Client: A tryptophan stands out at this site, on a loop near the start of the chain. The target is a rhodanese-like domain-containing protein from Propionibacterium, with this sequence: MRWPWTRDDREPGVPDRPDAGAAHGVDVSAALGLLSRGAVVIDVRSHREFVRGHLPGARLVDARALRADPVEAIWGDDPLADTSKPVVVVSTTGARAEGAVALLRSAGHEAFSLTGGLGAWLKDGQVLVPGEPR

The starting design is a 73-residue minibinder: QNISPEEQKEIRNIAFLFRLAAELALEEPEEGGVDKGDLKELAAKLKELAREAGDPELVREVDRILPEVLRAI

Folding the sequences together gives this model.
């Protein structure tokens, strides 16, 4: 959804300005391209929201845990993890994802937010799956 | 209603996200994990779509529900 981004042309009299969070935003097509090349998808919403529907393959990651230790938060102690792969961050509308991207990039990780979040994902015709995080 | 299938789908998708957030907020408000910003943005988008679709009853429903949900959290 374009809600904190509110930069669609439907705000008359307010010119579009560069969305500071959108500097590292990707649309659904670009996100799928990143995923096909091994990017990890993280979801920074709550556990309750995640269980009701999330991107296939997404990992639930607590925003507080990201602030404390992003590598631990995303990959834990998985010895097979390739922590050099890009991270695609998802939230309901994209706004919370933008903050997480800033944290990850300040920690040296290549990260992108899904612009428009779950709203954009669904608008593109993609599906959500229910279930507990792994 | 004179709305395209694509517009109808978008209304359904945004309504799903709004309803999900609202239901979680009302079911167990002490658990948290529902973002007020998300709720306001979903509501605004849903009303925008409803107005474009000529559905003022949906606009009134969102306006009735949103304050109740925001007060719960």
């Amino acid at each position: 959804m374009r809600w904190p981004w509110t930069r669609d042309d439907r705000e008359p009299g307010v010119p579009d300005r560069p969305d500071a969070g959108a500097a590292h935003g990707v649309d659904v097509s670009a996100a799928l391209g990143l995923l096909s090349r091994g990017a990890v998808v993280i979801d920074v919403r709550s556990h309750r929201e995640f269980v009701r529907g999330h991107l296939p393959g997404a990992r639930l990651v607590d925003a507080r845990a990201l602030r404390a230790d992003p590598v631990e938060a995303i990959w834990g102690d998985d010895p097979l993890a390739d922590t050099s792969k890009p991270v695609v961050v998802v939230s309901t509308t994209g706004a919370r994802a933008e903050g997480a991207v800033a944290l990850l990039r300040s920690a040296g990780h290549e990260a992108f937010s899904l612009t428009g979040g779950l709203g954009a994902w669904l608008k593109d015709g993609q599906v959500l799956v229910p279930g507990e995080p792994r | 209603q004179n709305i395209s299938p694509e517009e109808q789908k978008e209304i359904r998708n945004i309504a799903f996200l709004f309803r999900l957030a609202a239901e979680l907020a009302l079911e167990e408000p002490e658990e948290g994990g529902v973002d007020k910003g998300d709720l306001k943005e979903l509501a605004a988008k849903l009303k925008e779509l409803a107005r474009e679709a000529g559905d003022p009853e949906l606009v009134r429903e969102v306006d009735r529900i949103l304050p109740e949900v925001l007060r719960a959290i």

Consultant: Nothing here is measured; structures and effects on binding are all computed. The starting design has no reliably predicted position on the target. Each round makes a change to the template, meaning the best binder so far.

Client: What does K45F do, in the binder's second helix?

Consultant: It underperforms in silico, so K45 stays. A flexible, charged side chain becomes an aromatic one, but neither version is placed on the target with confidence, so contacts cannot explain the difference.

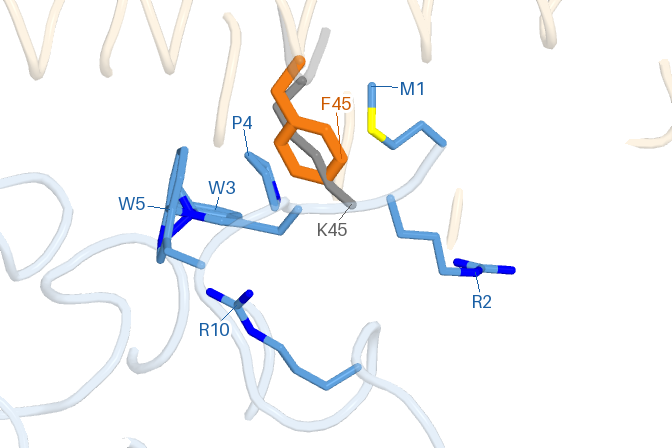
K45F with target M1, R2, W3, P4, W5 and R10; close-ups show the old side chain in gray, the new in orange and target residues in blue. Each close-up shows one of several predicted models, with close polar atoms joined by dashes; the text goes by what most predictions agree on, which may be fewer bonds.

Client: And L20T, in the first helix?

Consultant: The predicted effect is strongly positive, and this becomes the template. The binder now has a well-defined position, with its T20 against target R52. Threonine is smaller and more polar than leucine and may fit better beside an arginine, though there is no dependable view of the leucine for comparison.

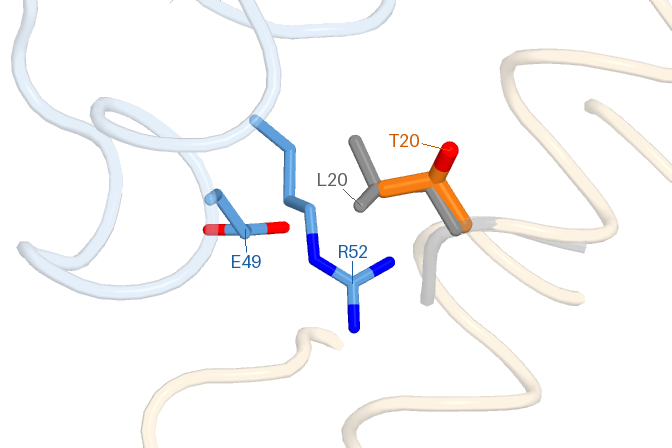
L20T with target E49 and R52.

Client: What about E10T, earlier in that helix?

Consultant: It is predicted to impair binding severely, and E10 is kept. Binder E10 rests against target K123 and forms a salt bridge with it, a pairing of opposite charges. With threonine, the binder's placement becomes uncertain. A short, neutral side chain probably lacks the reach and charge to hold that lysine.

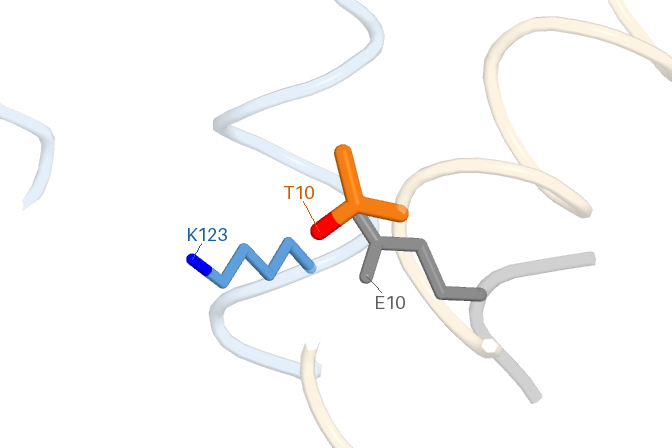
E10T with target K123.

Client: How does D35T fare, in the binder's loop?

Consultant: It is expected to be a much weaker binder, so the template stands. Binder D35 lies against target R96, whereas the variant has no clear docking position. Aspartate's negative charge plausibly suits the arginine's surroundings, even without a predicted salt bridge.

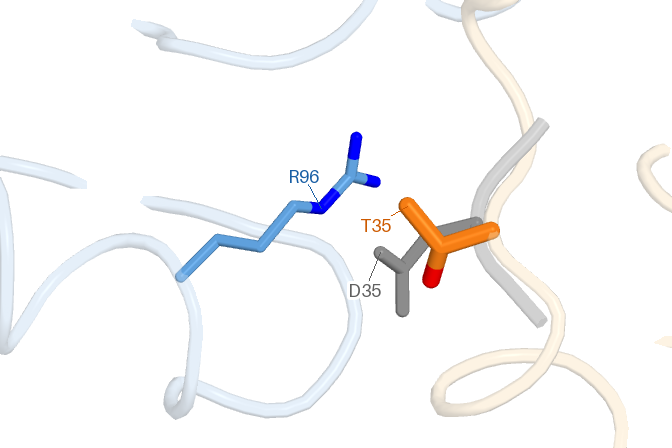
D35T laid onto the earlier design's pose, with target R96.

Client: Back in the first helix, what comes of N13D?

Consultant: It outperforms the template in silico and is carried forward. Like the asparagine before it, binder D13 touches target L122, but the binder shifts and its K9 gains a hydrogen bond to the backbone of L122. The benefit may come from that repositioning, since the two side chains are nearly the same shape.

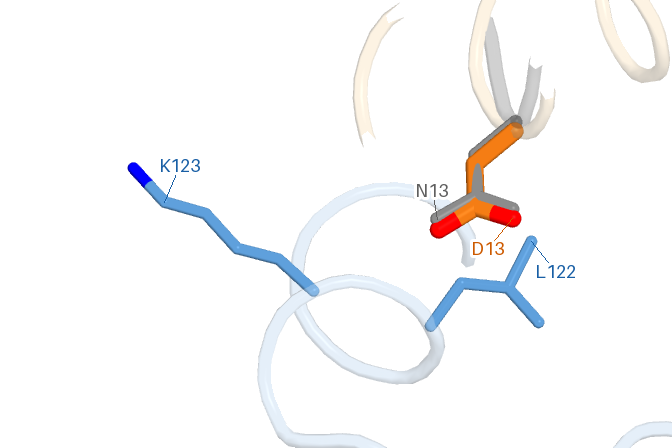
N13D with target L122 and K123.

Client: What happens with E28L, in the loop?

Consultant: The predicted effect is strongly negative, and the change is dropped. The backbone of binder E28 hydrogen-bonds to target R48, while leucine only leans on that arginine. The binder also moves, losing the bond from its L24 backbone to R48 and the contact between its D38 and target T93. Hydrophobic contact seems a poor exchange for this polar arrangement.

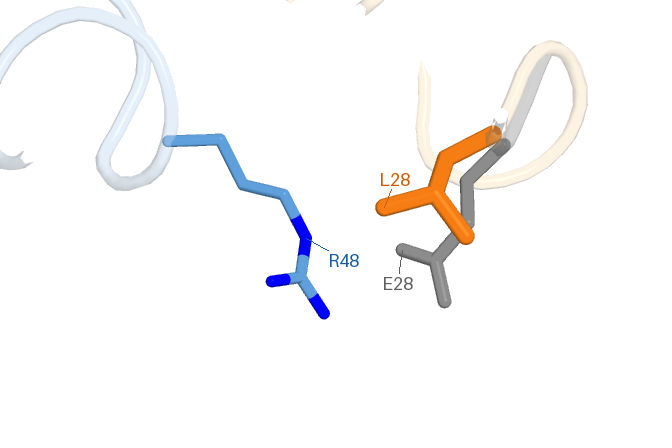
E28L with target R48, the old binder laid onto the new pose.

Client: And L17M, in the first helix?

Consultant: It underperforms badly in silico, so L17 remains. Binder L17 nestles against target L118 and L122, a hydrophobic patch, and with methionine the complex is no longer reliably placed. Methionine is hydrophobic too, so its longer, unbranched shape may be the problem.

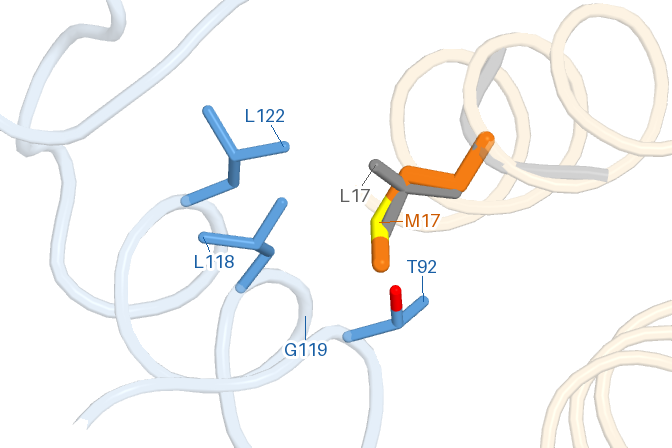
L17M laid onto the earlier design's pose, with target T92, L118, G119 and L122.

Client: What does G33L do in the loop?

Consultant: It is predicted to improve binding and joins the template. Binder G33 only grazes target S46, E49 and R96. L33 lies against target R48 and hydrogen-bonds through its backbone to S46. As the binder shifts, its E27 gains a salt bridge with R48 and its V34 meets E49, although its L24 backbone loses the bond to R48. Replacing glycine may steady the loop while adding contact surface.

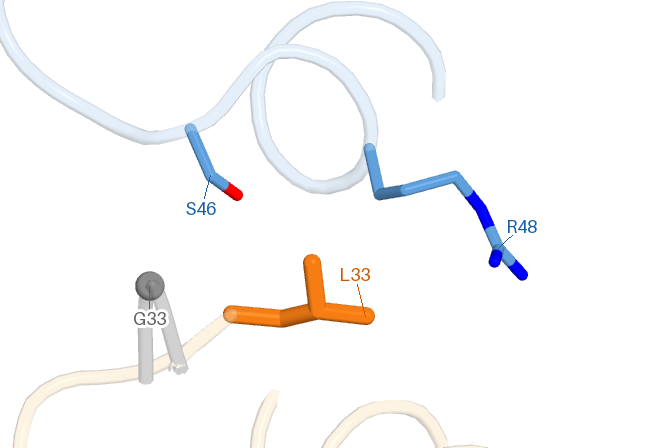
G33L with target S46 and R48.

Client: How does K45F, in the second helix, behave on this template?

Consultant: Here it is predicted to impair binding greatly, and it is set aside. Binder K45 has no lasting contact with the target. F45 reaches target M1, W3 and W5, and binder L42 also meets W3, but binder E41 no longer sits against target T93. Perhaps contact with a possibly mobile chain end is worth less than the fit at T93. Added contacts alone do not make a better design.

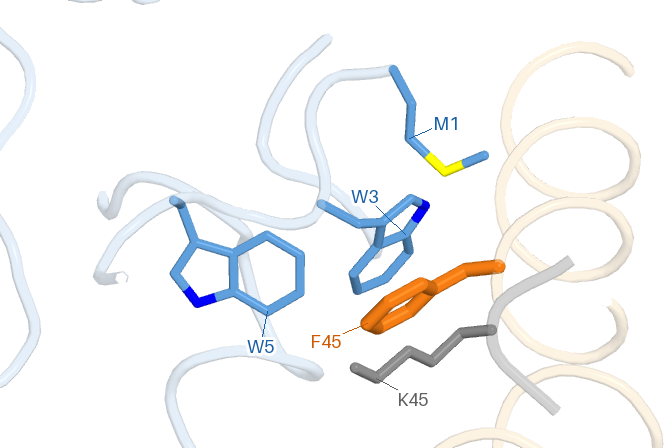
K45F with target M1, W3 and W5.

Client: What about L17I, in the first helix?

Consultant: A far weaker binder is expected, and the template keeps leucine. The fit of binder L17 against target L118 and L122 gives way to an uncertain placement. Isoleucine has the same size but branches closer to the backbone, which suggests that this patch is sensitive to shape.

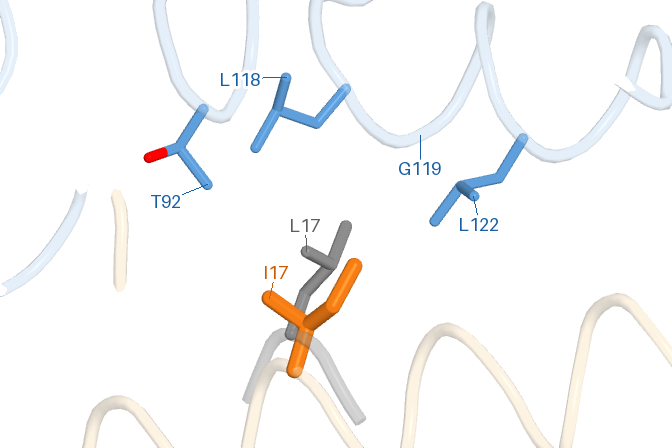
L17I laid onto the earlier design's pose, with target T92, L118, G119 and L122.

Client: And L17S at the same position?

Consultant: Its predicted effect is also strongly negative, so it is discarded. Again no trustworthy arrangement emerges. Serine is small and polar, and presumably cannot cover target L118 and L122. Taken with methionine and isoleucine, it points to a need for both leucine's hydrophobic bulk and its geometry.

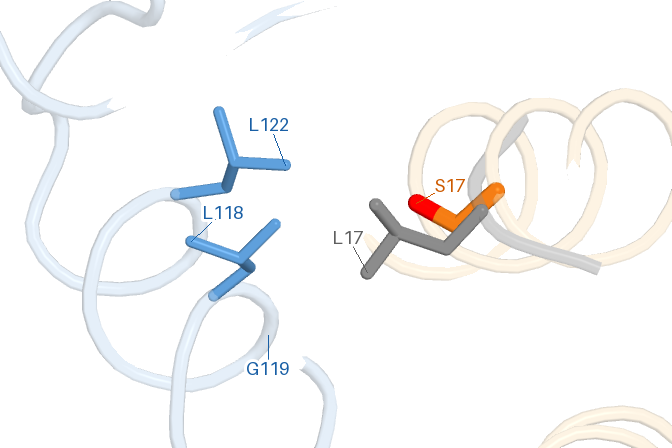
L17S laid onto the earlier design's pose, with target L118, G119 and L122.

Client: This round has E48R, in the binder's second helix. What is the result?

Consultant: It underperforms by a wide margin in silico, and binder E48 stays. Neither side chain makes a persistent contact with the target, so contacts do not explain this. Reversing the charge might disturb the binder's own helix or its attraction to an arginine-rich site, but that is conjecture.

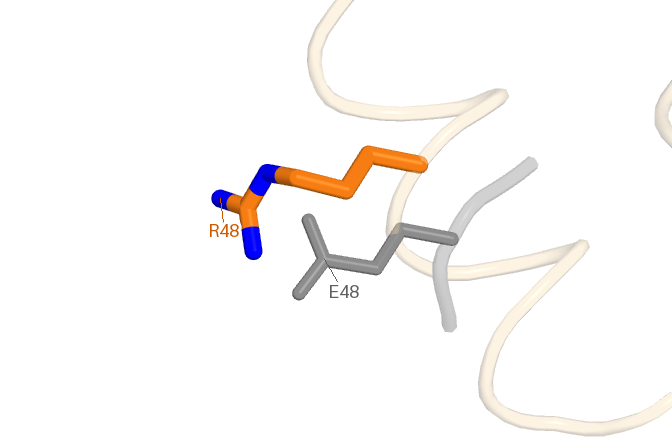
The binder's E48R, with no target residue close enough to be drawn.

Client: What does E28Q do in the loop?

Consultant: It is predicted to impair binding sharply and is not adopted. In the current template, binder E28 forms a salt bridge with target R48. Glutamine, similar in size but neutral, offers only a hydrogen bond. Since leucine also fares poorly here, the negative charge is probably what matters.

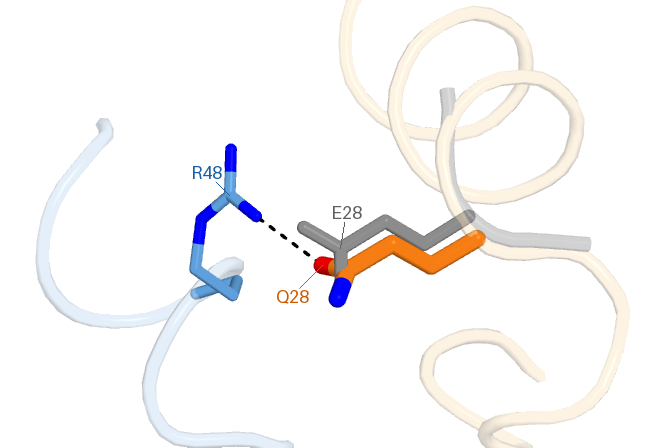
E28Q with target R48.

Client: And E23P, in the first helix?

Consultant: The variant is expected to be a much weaker binder, leaving the template as it is. Binder E23 makes a salt bridge with target R52, and proline keeps no steady hold on the target. Proline also lacks the backbone hydrogen that a helix relies on, so lost charge and a distorted helix could both contribute.

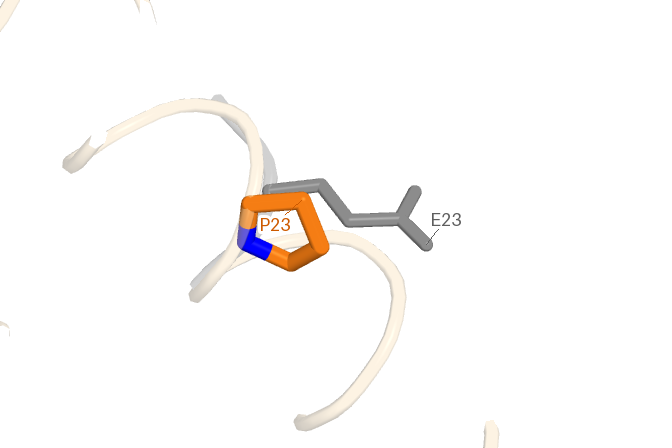
E23P, the old binder laid onto the new pose, with no target residue near enough to be drawn.

Client: How about L33E, in the loop?

Consultant: The predicted effect is negative, so L33 is retained. Glutamate keeps the backbone bond to target S46 and the contact with target R48, and adds packing and a further hydrogen bond with S46. The binder shifts, however: its E28 settles against R48 while its V34 leaves target E49. That loss, or another negative charge near E49, may outweigh the gains.

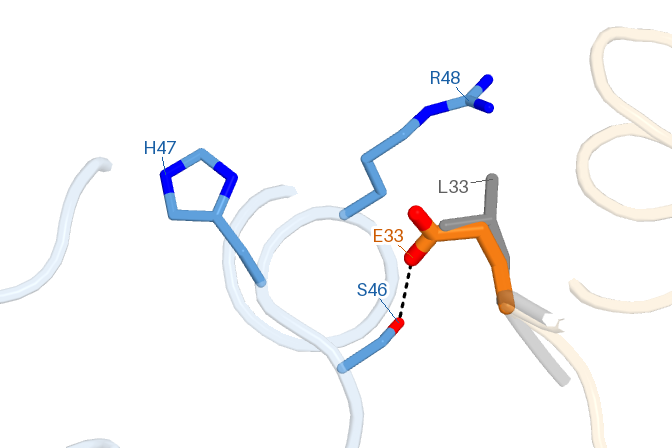
L33E with target S46, H47 and R48.

Client: What comes of L24I, in the first helix?

Consultant: It outperforms the template in silico and replaces it. Binder L24 touches target R48, E49 and R52, while I24 keeps only R48 and E49. Binder L33 now also rests on target S46, and binder E27 loses a salt bridge with R52. Isoleucine may let the loop seat better, but these mixed contacts do not clearly explain the gain.

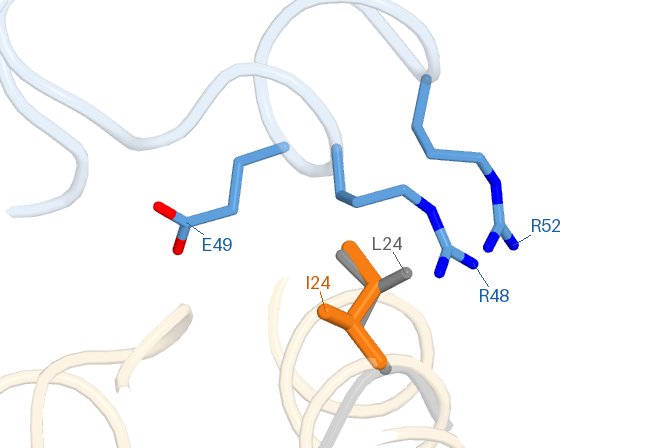
L24I with target R48, E49 and R52.

Client: Which design is best overall?

Consultant: The one carrying N13D, L20T, L24I and G33L, which far outperforms the start in silico and has a confidently predicted interface: QNISPEEQKEIRDIAFLFRTAAEIALEEPEEGLVDKGDLKELAAKLKELAREAGDPELVREVDRILPEVLRAI

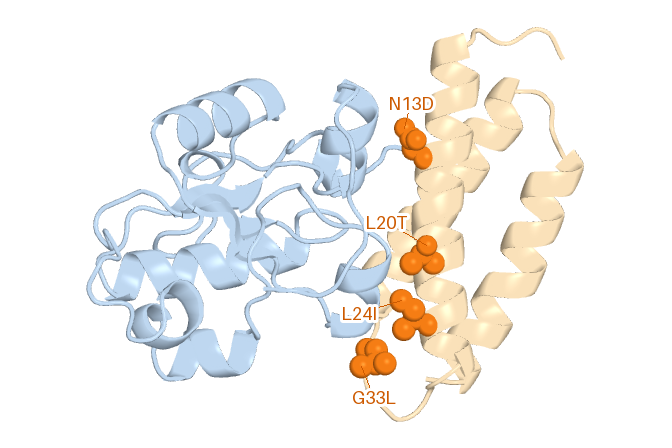
The final complex, with the target pale blue, the binder pale orange and side chains that differ from the start as orange spheres.

Client: So what does this target want from a binder?

Consultant: The predictions favor acidic side chains facing its basic ones: binder E10 with target K123, binder E23 with target R52, binder E27 and E28 with target R48, and binder D35 against target R96. They also favor leucine at binder position 17, on target L118 and L122, with binder D13 beside L122 and binder K9 bonding to its backbone.

Further along the binder, the preferred residues are a small, polar threonine at 20 against target R52, isoleucine at 24 against target R48 and E49, and leucine at 33 against target S46 and R48. Binder V34 meets target E49, and binder D38, E41 and L42 cover the target loop at T92 and T93. No change tests those positions directly, and D38 sits near the like charge of target E49.

The predictions argue against removing the acids at binder positions 10, 23, 28 and 35, reshaping L17 even conservatively, or putting proline at 23 in the first helix. They also disfavor glutamate at binder position 33, arginine at 48, and a phenylalanine at 45 reaching toward the target's W3.